# Fitting a nanobody to the helical face of a STAS domain

A surface that mixes small nonpolar side chains with flexible polar ones poses a chemical problem: a binder must cover the former without leaving the latter short of hydrogen-bond partners. The target here, a STAS domain-containing protein from Sphingomonadales, presented such a site, largely helical, with alanine, valine and leucine lying near glutamine and glutamate.

Target sequence: MPNLSDPVADDRSLTLPPHGTTVTAEDLRVRLVLASDFDGVMEVDAGAVESVGQAVLQLLVAAKAEADAQGQSFVIRNPSPAFVDRVTACGLAPAIGLSVEKDLLS

Starting nanobody (VHH): EVQLVESGGRLVRTGGSLRLSCAASGSISSINFMGWFRQAPGKEREVVALILVDSGITWHADFVKGRFTISRDNAKNTVYLQMNSLKPEDTAVYYCAAFISDTLSIYWGQGTQVTVSS

Predicted starting complex, target first:
Amino acid sequence: MPNLSDPVADDRSLTLPPHGTTVTAEDLRVRLVLASDFDGVMEVDAGAVESVGQAVLQLLVAAKAEADAQGQSFVIRNPSPAFVDRVTACGLAPAIGLSVEKDLLS
Amino acid sequence: EVQLVESGGRLVRTGGSLRLSCAASGSISSINFMGWFRQAPGKEREVVALILVDSGITWHADFVKGRFTISRDNAKNTVYLQMNSLKPEDTAVYYCAAFISDTLSIYWGQGTQVTVSS
């Protein structure tokens, strides 16, 4: 069987791709603007992330700050271990709405 | 290439106030946002406050809510952290950071020590 992708992503896809690059950050910026028109809740699914660069991280930081300034909710859902490791290493986890949990090991 | 110089850290009593300054120089036109981080002995570096350069929008960590305020002057070269109602747990080395949009680099100052005695 050929390895075909799953069905087309829908119009409310705020799912981060496996590799967050400068190109995907531009697409994410557009999608965040479109999502903000609905009901003031922005959700970004980070469950598929295998790597993420500064372009995406800086965009998420700006989006969280802007949402807070407008009284809107911004939530990261399903953060993958790779995503958590990257944002924690940069010290930016709280700035994008992730709590640093007390785990068995930090 | 960006150089960041922090100043203002010193010993203060619990309940006291302190203002930190961070002067940025060099290739500052590419700065996306700046902020303050802190690191206590044996702890990981943690974000305290950020300011987006283009919009001026700020963000503050929950543990400093209502006590610390980040600001930036008109010249856009200096960022401040006003620290009020200081507690012993605020004792740390405070670092200024600049996040660069075009090179995606992060620049750090050398740090300034804040010590809050009980």
């Amino acid at each position: 069987m050929p390895n075909l992708s799953d069905p087309v992503a829908d119009d409310r896809s705020l799912t981060l791709p496996p590799h967050g690059t400068t190109v995907t950050a531009e697409d994410l910026r557009v999608r965040l603007v479109l999502a903000s028109d609905f009901d003031g809740v922005m959700e970004v699914d980070a469950g598929a992330v295998e790597s993420v660069g500064q372009a995406v991280l800086q965009l998420l930081v700006a989006a969280k700050a802007e949402a807070d300034a407008q009284g809107q909710s911004f939530v990261i859902r399903n953060p993958s271990p790779a995503f958590v490791d990257r944002v924690t290493a940069c010290g930016l986890a709280p700035a994008i709405g992730l709590s640093v949990e007390k785990d068995l090991l930090s | 290439e960006v150089q960041l110089v922090e100043s203002g850290g010193r010993l203060v009593r619990t309940g006291g106030s302190l203002r930190l300054s961070c002067a940025a120089s060099g290739s500052i036109s590419s700065i996306n946002f700046m902020g303050w981080f802190r690191q206590a002995p044996g702890k990981e570096r943690e974000v305290v406050a950020l300011i987006l350069v283009d919009s001026g929008i700020t963000w503050h960590a929950d543990f400093v809510k209502g006590r610390f305020t980040i600001s930036r002057d008109n010249a856009k070269n200096t960022v401040y952290l006003q620290m009020n109602s200081l507690k012993p747990e605020d004792t740390a080395v405070y670092y200024c950071a600049a996040f660069i949009s075009d090179t995606l680099s992060i620049y750090w100052g050398q740090g300034t020590q804040v010590t809050v005695s009980s």

All structures and binding effects described here were predicted by computation, and none was measured experimentally. Residues are numbered sequentially along each chain, not by an antibody scheme. Each round was built on and compared with the reference, meaning the best design up to that point.

## Round 1: Leu52

The first replacement was leucine 52 to tyrosine, in the binder's CDR2 loop, where the leucine rested against target Ala62 and Ala65. The prediction placed this variant far below the starting design, which remained the reference.

No reliable bound arrangement emerged. A long, hydroxyl-tipped ring may have been hard to fit so close to the helix.

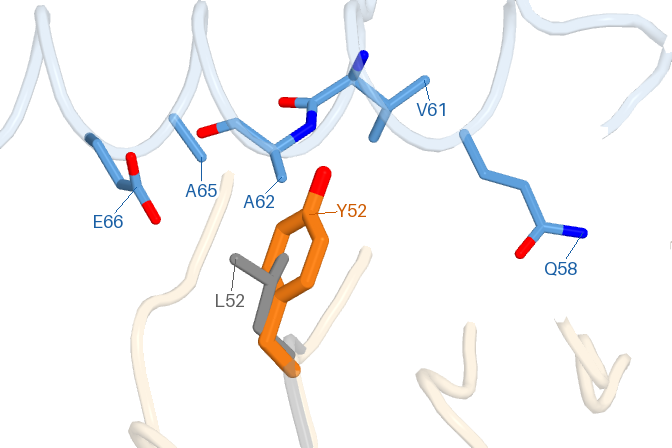
Leucine 52 to tyrosine, overlaid on the earlier pose, with the old side chain gray, the new one orange and target residues including Ala62 and Ala65 blue. Dashes in these pictures mark polar contacts in a single prediction; the text counts only contacts that most of the models share.

## Round 2: Ile57

Also in CDR2, isoleucine 57 to tyrosine altered a residue that touched target Ala65 and Glu66. With this replacement, engagement was expected to be severely impaired, and the reference stood.

The variant could not be placed on the target with confidence, so no contacts were available to explain the loss.

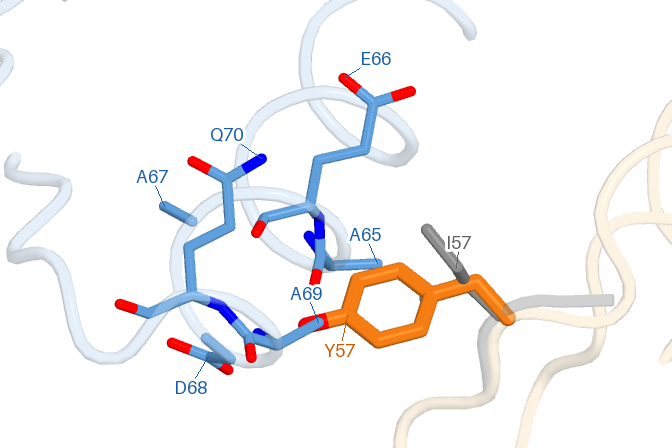
Isoleucine 57 to tyrosine, overlaid on the earlier pose beside target Ala65 through Gln70.

## Round 3: Trp59 and Ile100

Tryptophan 59 to methionine in CDR2 came with isoleucine 100 to tyrosine in CDR3. The tryptophan lay against target Pro94 and Ala95, while the isoleucine grazed target Gln58. In the presence of both replacements, predicted binding appeared greatly diminished, and neither was kept.

The bound position became uncertain. Losing a broad ring against proline was a plausible cause, but the two effects could not be separated.

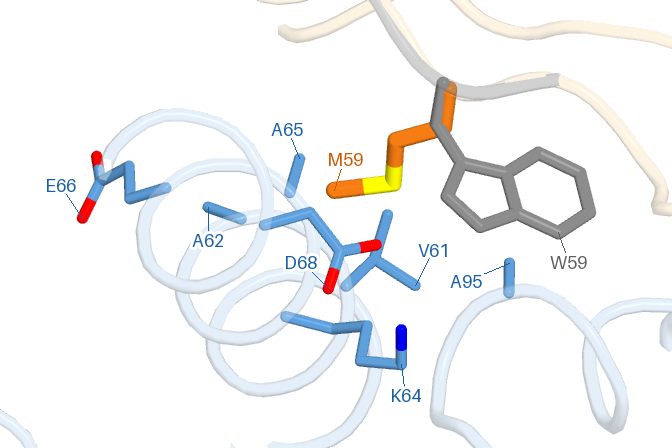
Tryptophan 59 to methionine, overlaid on the earlier pose near target Val61, Ala65 and Ala95.

## Round 4: Phe99

Next came phenylalanine 99 to threonine, at a CDR3 position that leaned on target Leu92. Relative to the reference, computed affinity was lowered, so phenylalanine stayed.

Again there was no dependable pose. A short, polar threonine probably could not supply the nonpolar surface that the ring had offered the leucine.

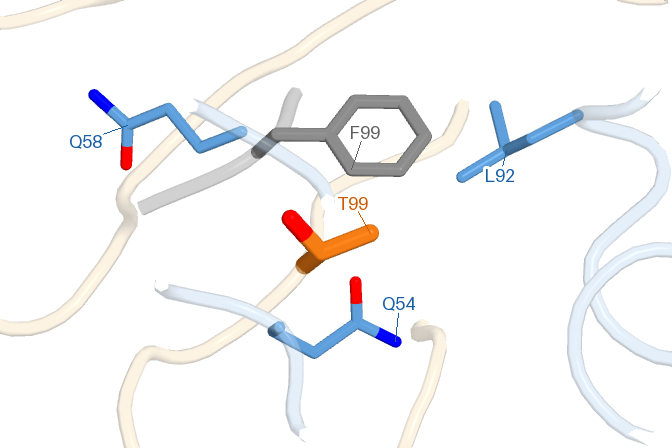
Phenylalanine 99 to threonine, with target Gln54, Gln58 and Leu92.

## Round 5: Ile57

Isoleucine 57 to phenylalanine returned to the CDR2 contact with target Ala65 and Glu66. The calculation put it about level with the reference, and it was not adopted.

The ring kept both contacts and reached target Ala69, with no evident benefit. Because phenylalanine is tyrosine without the hydroxyl, that group, more than bulk, was the likely difficulty in round 2.

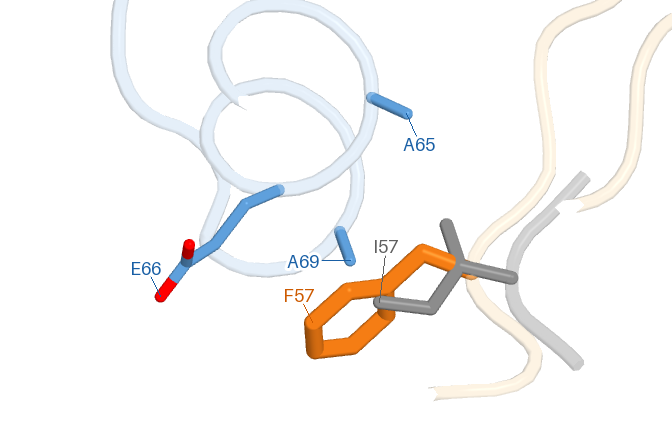
Isoleucine 57 to phenylalanine, with target Ala65, Glu66 and Ala69.

## Round 6: Asn32

In CDR1, asparagine 32 to glycine removed a side chain from a position that touched and hydrogen-bonded to target Gln58. Once the binder took on glycine, its modelled engagement was enhanced, and the variant became the reference.

Gly32 only brushed target Gln58, and the binder shifted. Its Leu50 now met target Val61 and Leu92, and its Phe33 traded target Val61 for Leu92. Binder Ile57 left target Ala65, and binder Leu104 eased away from target Gln54. Glycine's small size or flexibility may have allowed nonpolar packing worth more than the hydrogen bond.

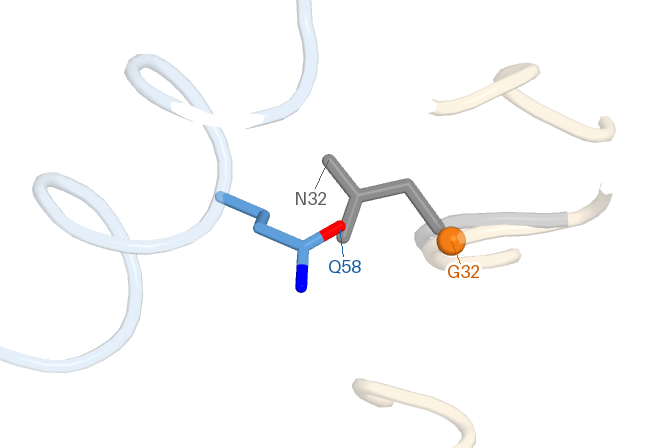
Asparagine 32 to glycine beside target Gln58, with the old binder overlaid on the new pose.

## Round 7: Phe33

Phenylalanine 33 to methionine changed the neighbouring CDR1 residue, which now sat against target Gln58 and Leu92. With methionine present, predicted binding appeared enhanced, and it joined Gly32 in the reference.

Met33 held both contacts and added target Val61. A flexible nonpolar chain could presumably follow this surface more closely than a rigid ring.

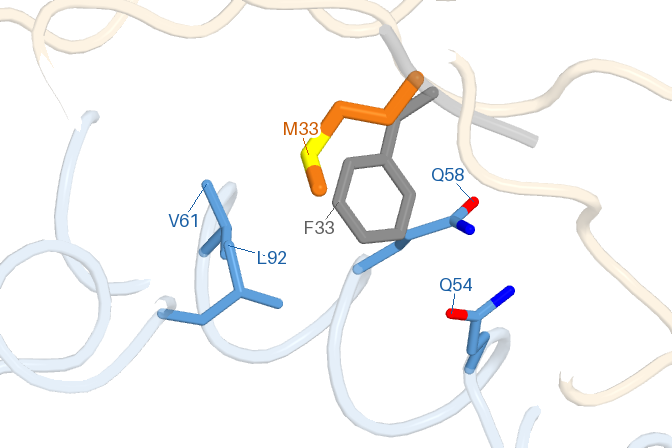
Phenylalanine 33 to methionine, with target Gln54, Gln58, Val61 and Leu92.

## Round 8: Ile100

The next case was isoleucine 100 to aspartate, at a CDR3 residue whose backbone now hydrogen-bonded to target Gln54. Computed affinity was neither clearly raised nor lowered, and isoleucine remained.

Asp100 kept that bond, although the backbone bond between binder Ser101 and target Ala55 disappeared. Tolerance of such different chemistry suggested that position 100 acted mainly through its main chain.

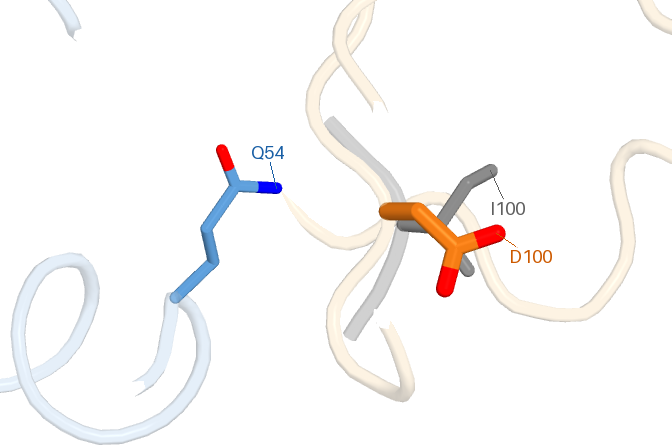
Isoleucine 100 to aspartate, with target Gln54.

## Round 9: Asp102

Aspartate 102 to proline altered a CDR3 residue in only glancing contact with target Thr22. The prediction ranked it below the reference, and it was dropped.

Pro102 found no lasting partner. Binder Leu104 gained contact with target Gly53, but binder Ser101 lost its backbone bond to target Ala55. Proline restricts backbone geometry and may have pulled its neighbour out of position.

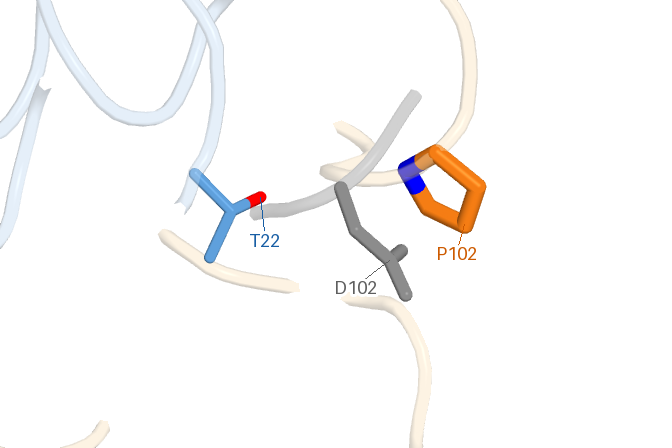
Aspartate 102 to proline, with target Thr22.

## Round 10: Leu52 and Ser105

Leucine 52 to phenylalanine in CDR2 was paired with serine 105 to phenylalanine in CDR3. The leucine touched target Gln58 and Ala62, and the serine's backbone hydrogen-bonded to target Gln54. With the pair, engagement was expected to be impaired, so the reference held.

Phe52 added target Val61, while Phe105 made no stable contact. Binder Leu50 lost target Val61, binder Ile57 lost target Ala62, and binder Ile100 lost its bond to target Gln54. Crowding by a ring at 52 would agree with round 1, though either replacement could have been responsible.

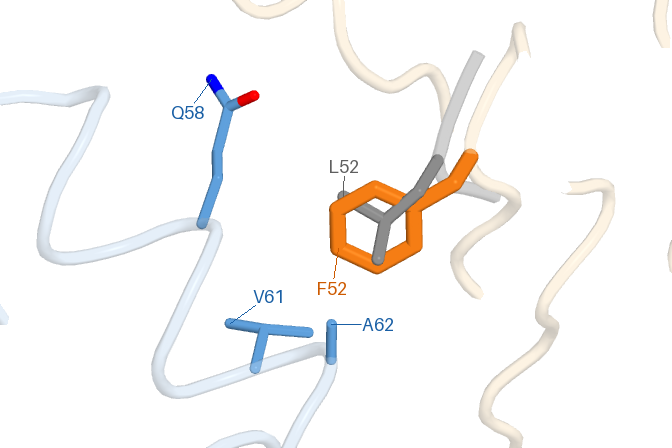
Leucine 52 to phenylalanine, with target Gln58, Val61 and Ala62.

## Round 11: Phe99 and Ile100

In CDR3, phenylalanine 99 to isoleucine accompanied isoleucine 100 to valine. The ring lay against target Gln54 and Leu92, and the backbone at 100 bonded to that same glutamine. In their presence, modelled binding appeared diminished, and both were discarded.

Ile99 still touched target Leu92, and the backbones of binder Ile99, Val100 and Gly32 bonded to target Gln54. However, binder Met33 exchanged target Val61 and Leu92 for target Leu57, while binder Leu52 moved from target Ala62 to Val61. The rearranged packing may have cost more than the added hydrogen bonds returned.

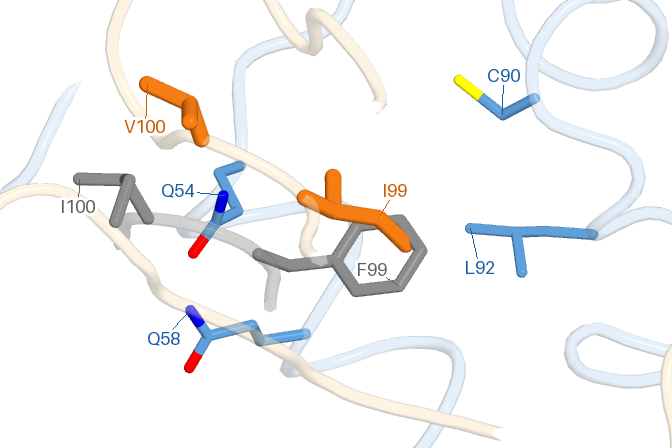
Phenylalanine 99 to isoleucine and isoleucine 100 to valine, with target Gln54, Gln58, Cys90 and Leu92.

## Round 12: Ile100 and Ser101

This round combined isoleucine 100 to asparagine with serine 101 to leucine. These CDR3 residues made backbone hydrogen bonds to target Gln54 and Ala55, respectively. Against the reference, predicted affinity was sharply lowered, and neither was retained.

Asn100 scarcely reached target Gln54, while Leu101 settled against target Gln54 and Gln58. Both original bonds vanished, as did those from binder Thr103 and Ser105 to target Gln54. New packing by binder Trp59 and Leu104 apparently could not offset the disturbance to the loop.

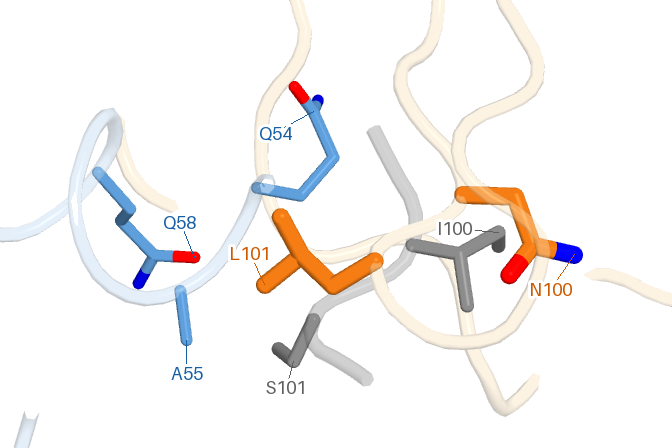
Isoleucine 100 to asparagine and serine 101 to leucine, with target Gln54, Ala55 and Gln58.

## Round 13: Ile57

Isoleucine 57 to phenylalanine recurred, with the CDR2 isoleucine now touching target Ala62 and Glu66. The calculation placed it far below the reference, which was unchanged.

The ring kept only target Ala62. The same replacement had been neutral in round 5, so the intervening shift in pose may have left less room for it. Tolerance in one design need not transfer to its descendants.

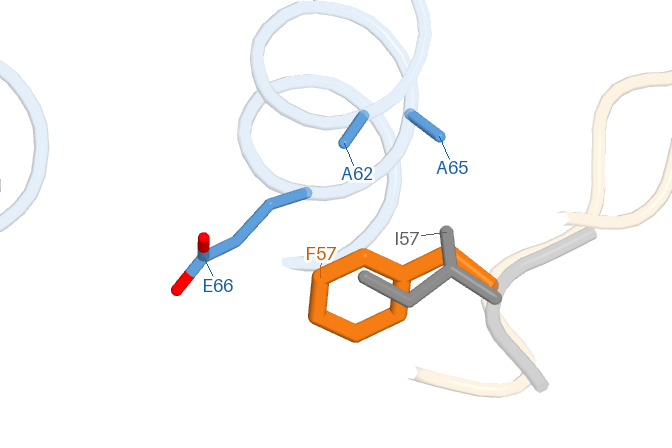
Isoleucine 57 to phenylalanine, with target Ala62, Ala65 and Glu66.

## Round 14: Ile57

Isoleucine 57 to asparagine put a polar group at the same contact with target Ala62 and Glu66. With asparagine, engagement was predicted to be impaired, so isoleucine stayed.

Asn57 hydrogen-bonded to target Glu66 but gave up the packing, and binder Leu50 lost target Val61. A bond competing with water was probably poor compensation.

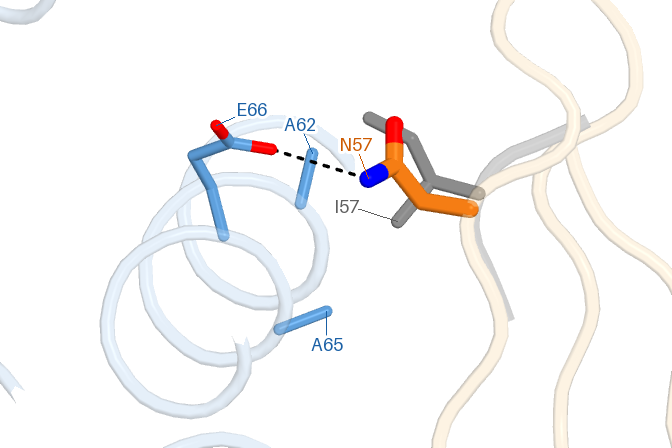
Isoleucine 57 to asparagine, with target Ala62, Ala65 and Glu66.

## Round 15: Ser101 and Leu104

Serine 101 to tyrosine came with leucine 104 to aspartate, both in CDR3. The serine shared a backbone hydrogen bond with target Ala55, and the leucine skimmed target Val52, Gly53, Gln54 and Arg86. With both present, computed binding appeared enhanced, and the variant became the reference.

Tyr101 preserved the bond and lay against target Thr22 and Ala55, while Asp104 remained peripheral. Backbone bonds from binder Ile100, Thr103 and Ser105 to target Gln54 were lost, as in round 12, suggesting that they were dispensable. The ring's packing may have helped, as may a negative charge near target Arg86, but neither replacement was tested alone.

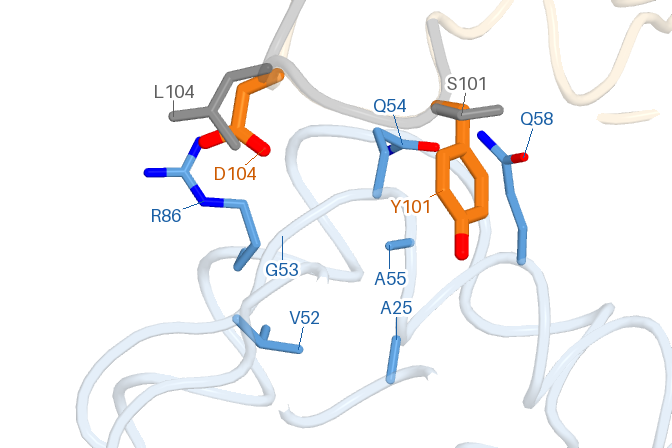
Serine 101 to tyrosine and leucine 104 to aspartate, with target residues including Gln54, Ala55 and Arg86.

## Round 16: Phe99

Phenylalanine 99 to glycine changed a CDR3 residue that rested on target Gln54 and Leu92 and bonded through its backbone to target Gln58. Relative to the reference, predicted affinity was lowered, and phenylalanine was kept.

Gly99 retained only the hydrogen bond, which implied that the ring's packing made its own contribution.

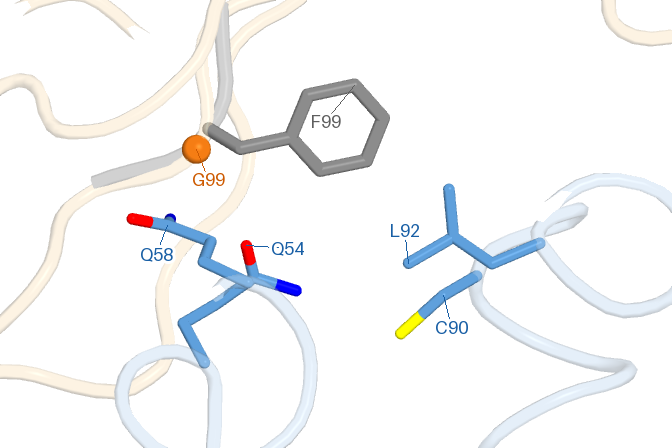
Phenylalanine 99 to glycine, with target Gln54, Gln58, Cys90 and Leu92.

## The resulting design

The best design came from round 15 and carried Gly32, Met33, Tyr101 and Asp104. Its predicted binding ranked far above that of the start, and its interface was modelled with confidence.

Final sequence: EVQLVESGGRLVRTGGSLRLSCAASGSISSIGMMGWFRQAPGKEREVVALILVDSGITWHADFVKGRFTISRDNAKNTVYLQMNSLKPEDTAVYYCAAFIYDTDSIYWGQGTQVTVSS

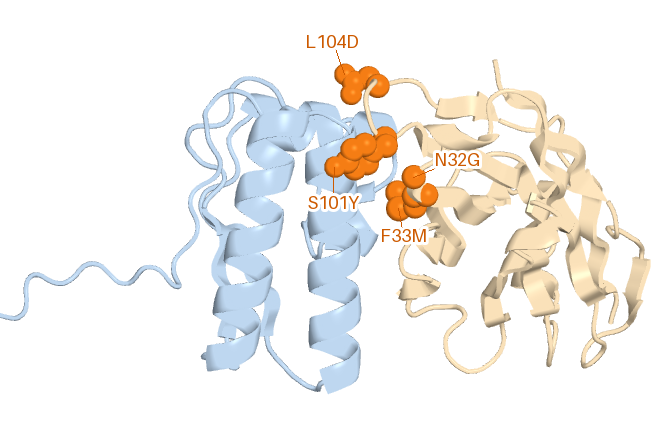
The final complex, with the target pale blue, the binder pale orange and side chains that differ from the start as orange spheres.

## What this target wants from a binder

The predictions favored well-fitted, nonaromatic hydrophobic side chains at the centre: binder Met33 and Leu50 over target Val61 and Leu92, and binder Leu52 and Ile57 around target Ala62, with glycine at binder position 32. They favored rings around that core, with binder Phe99 on target Gln54 and Leu92, and binder Trp59 on target Ala65, Pro94 and Ala95. Binder Tyr101, lying on target Thr22 and backbone-bonded to target Ala55, was favored together with binder Asp104. The evidence for Trp59 and Tyr101 came only from paired replacements. Binder Phe37, Val47 and Ile106 touched target Gly91, Pro94 and Cys90, respectively, but were never varied.

In the final pose, the predictions argued against rings at binder positions 52 and 57, smaller residues at 99, proline at 102, and giving up close nonpolar packing to gain a hydrogen bond.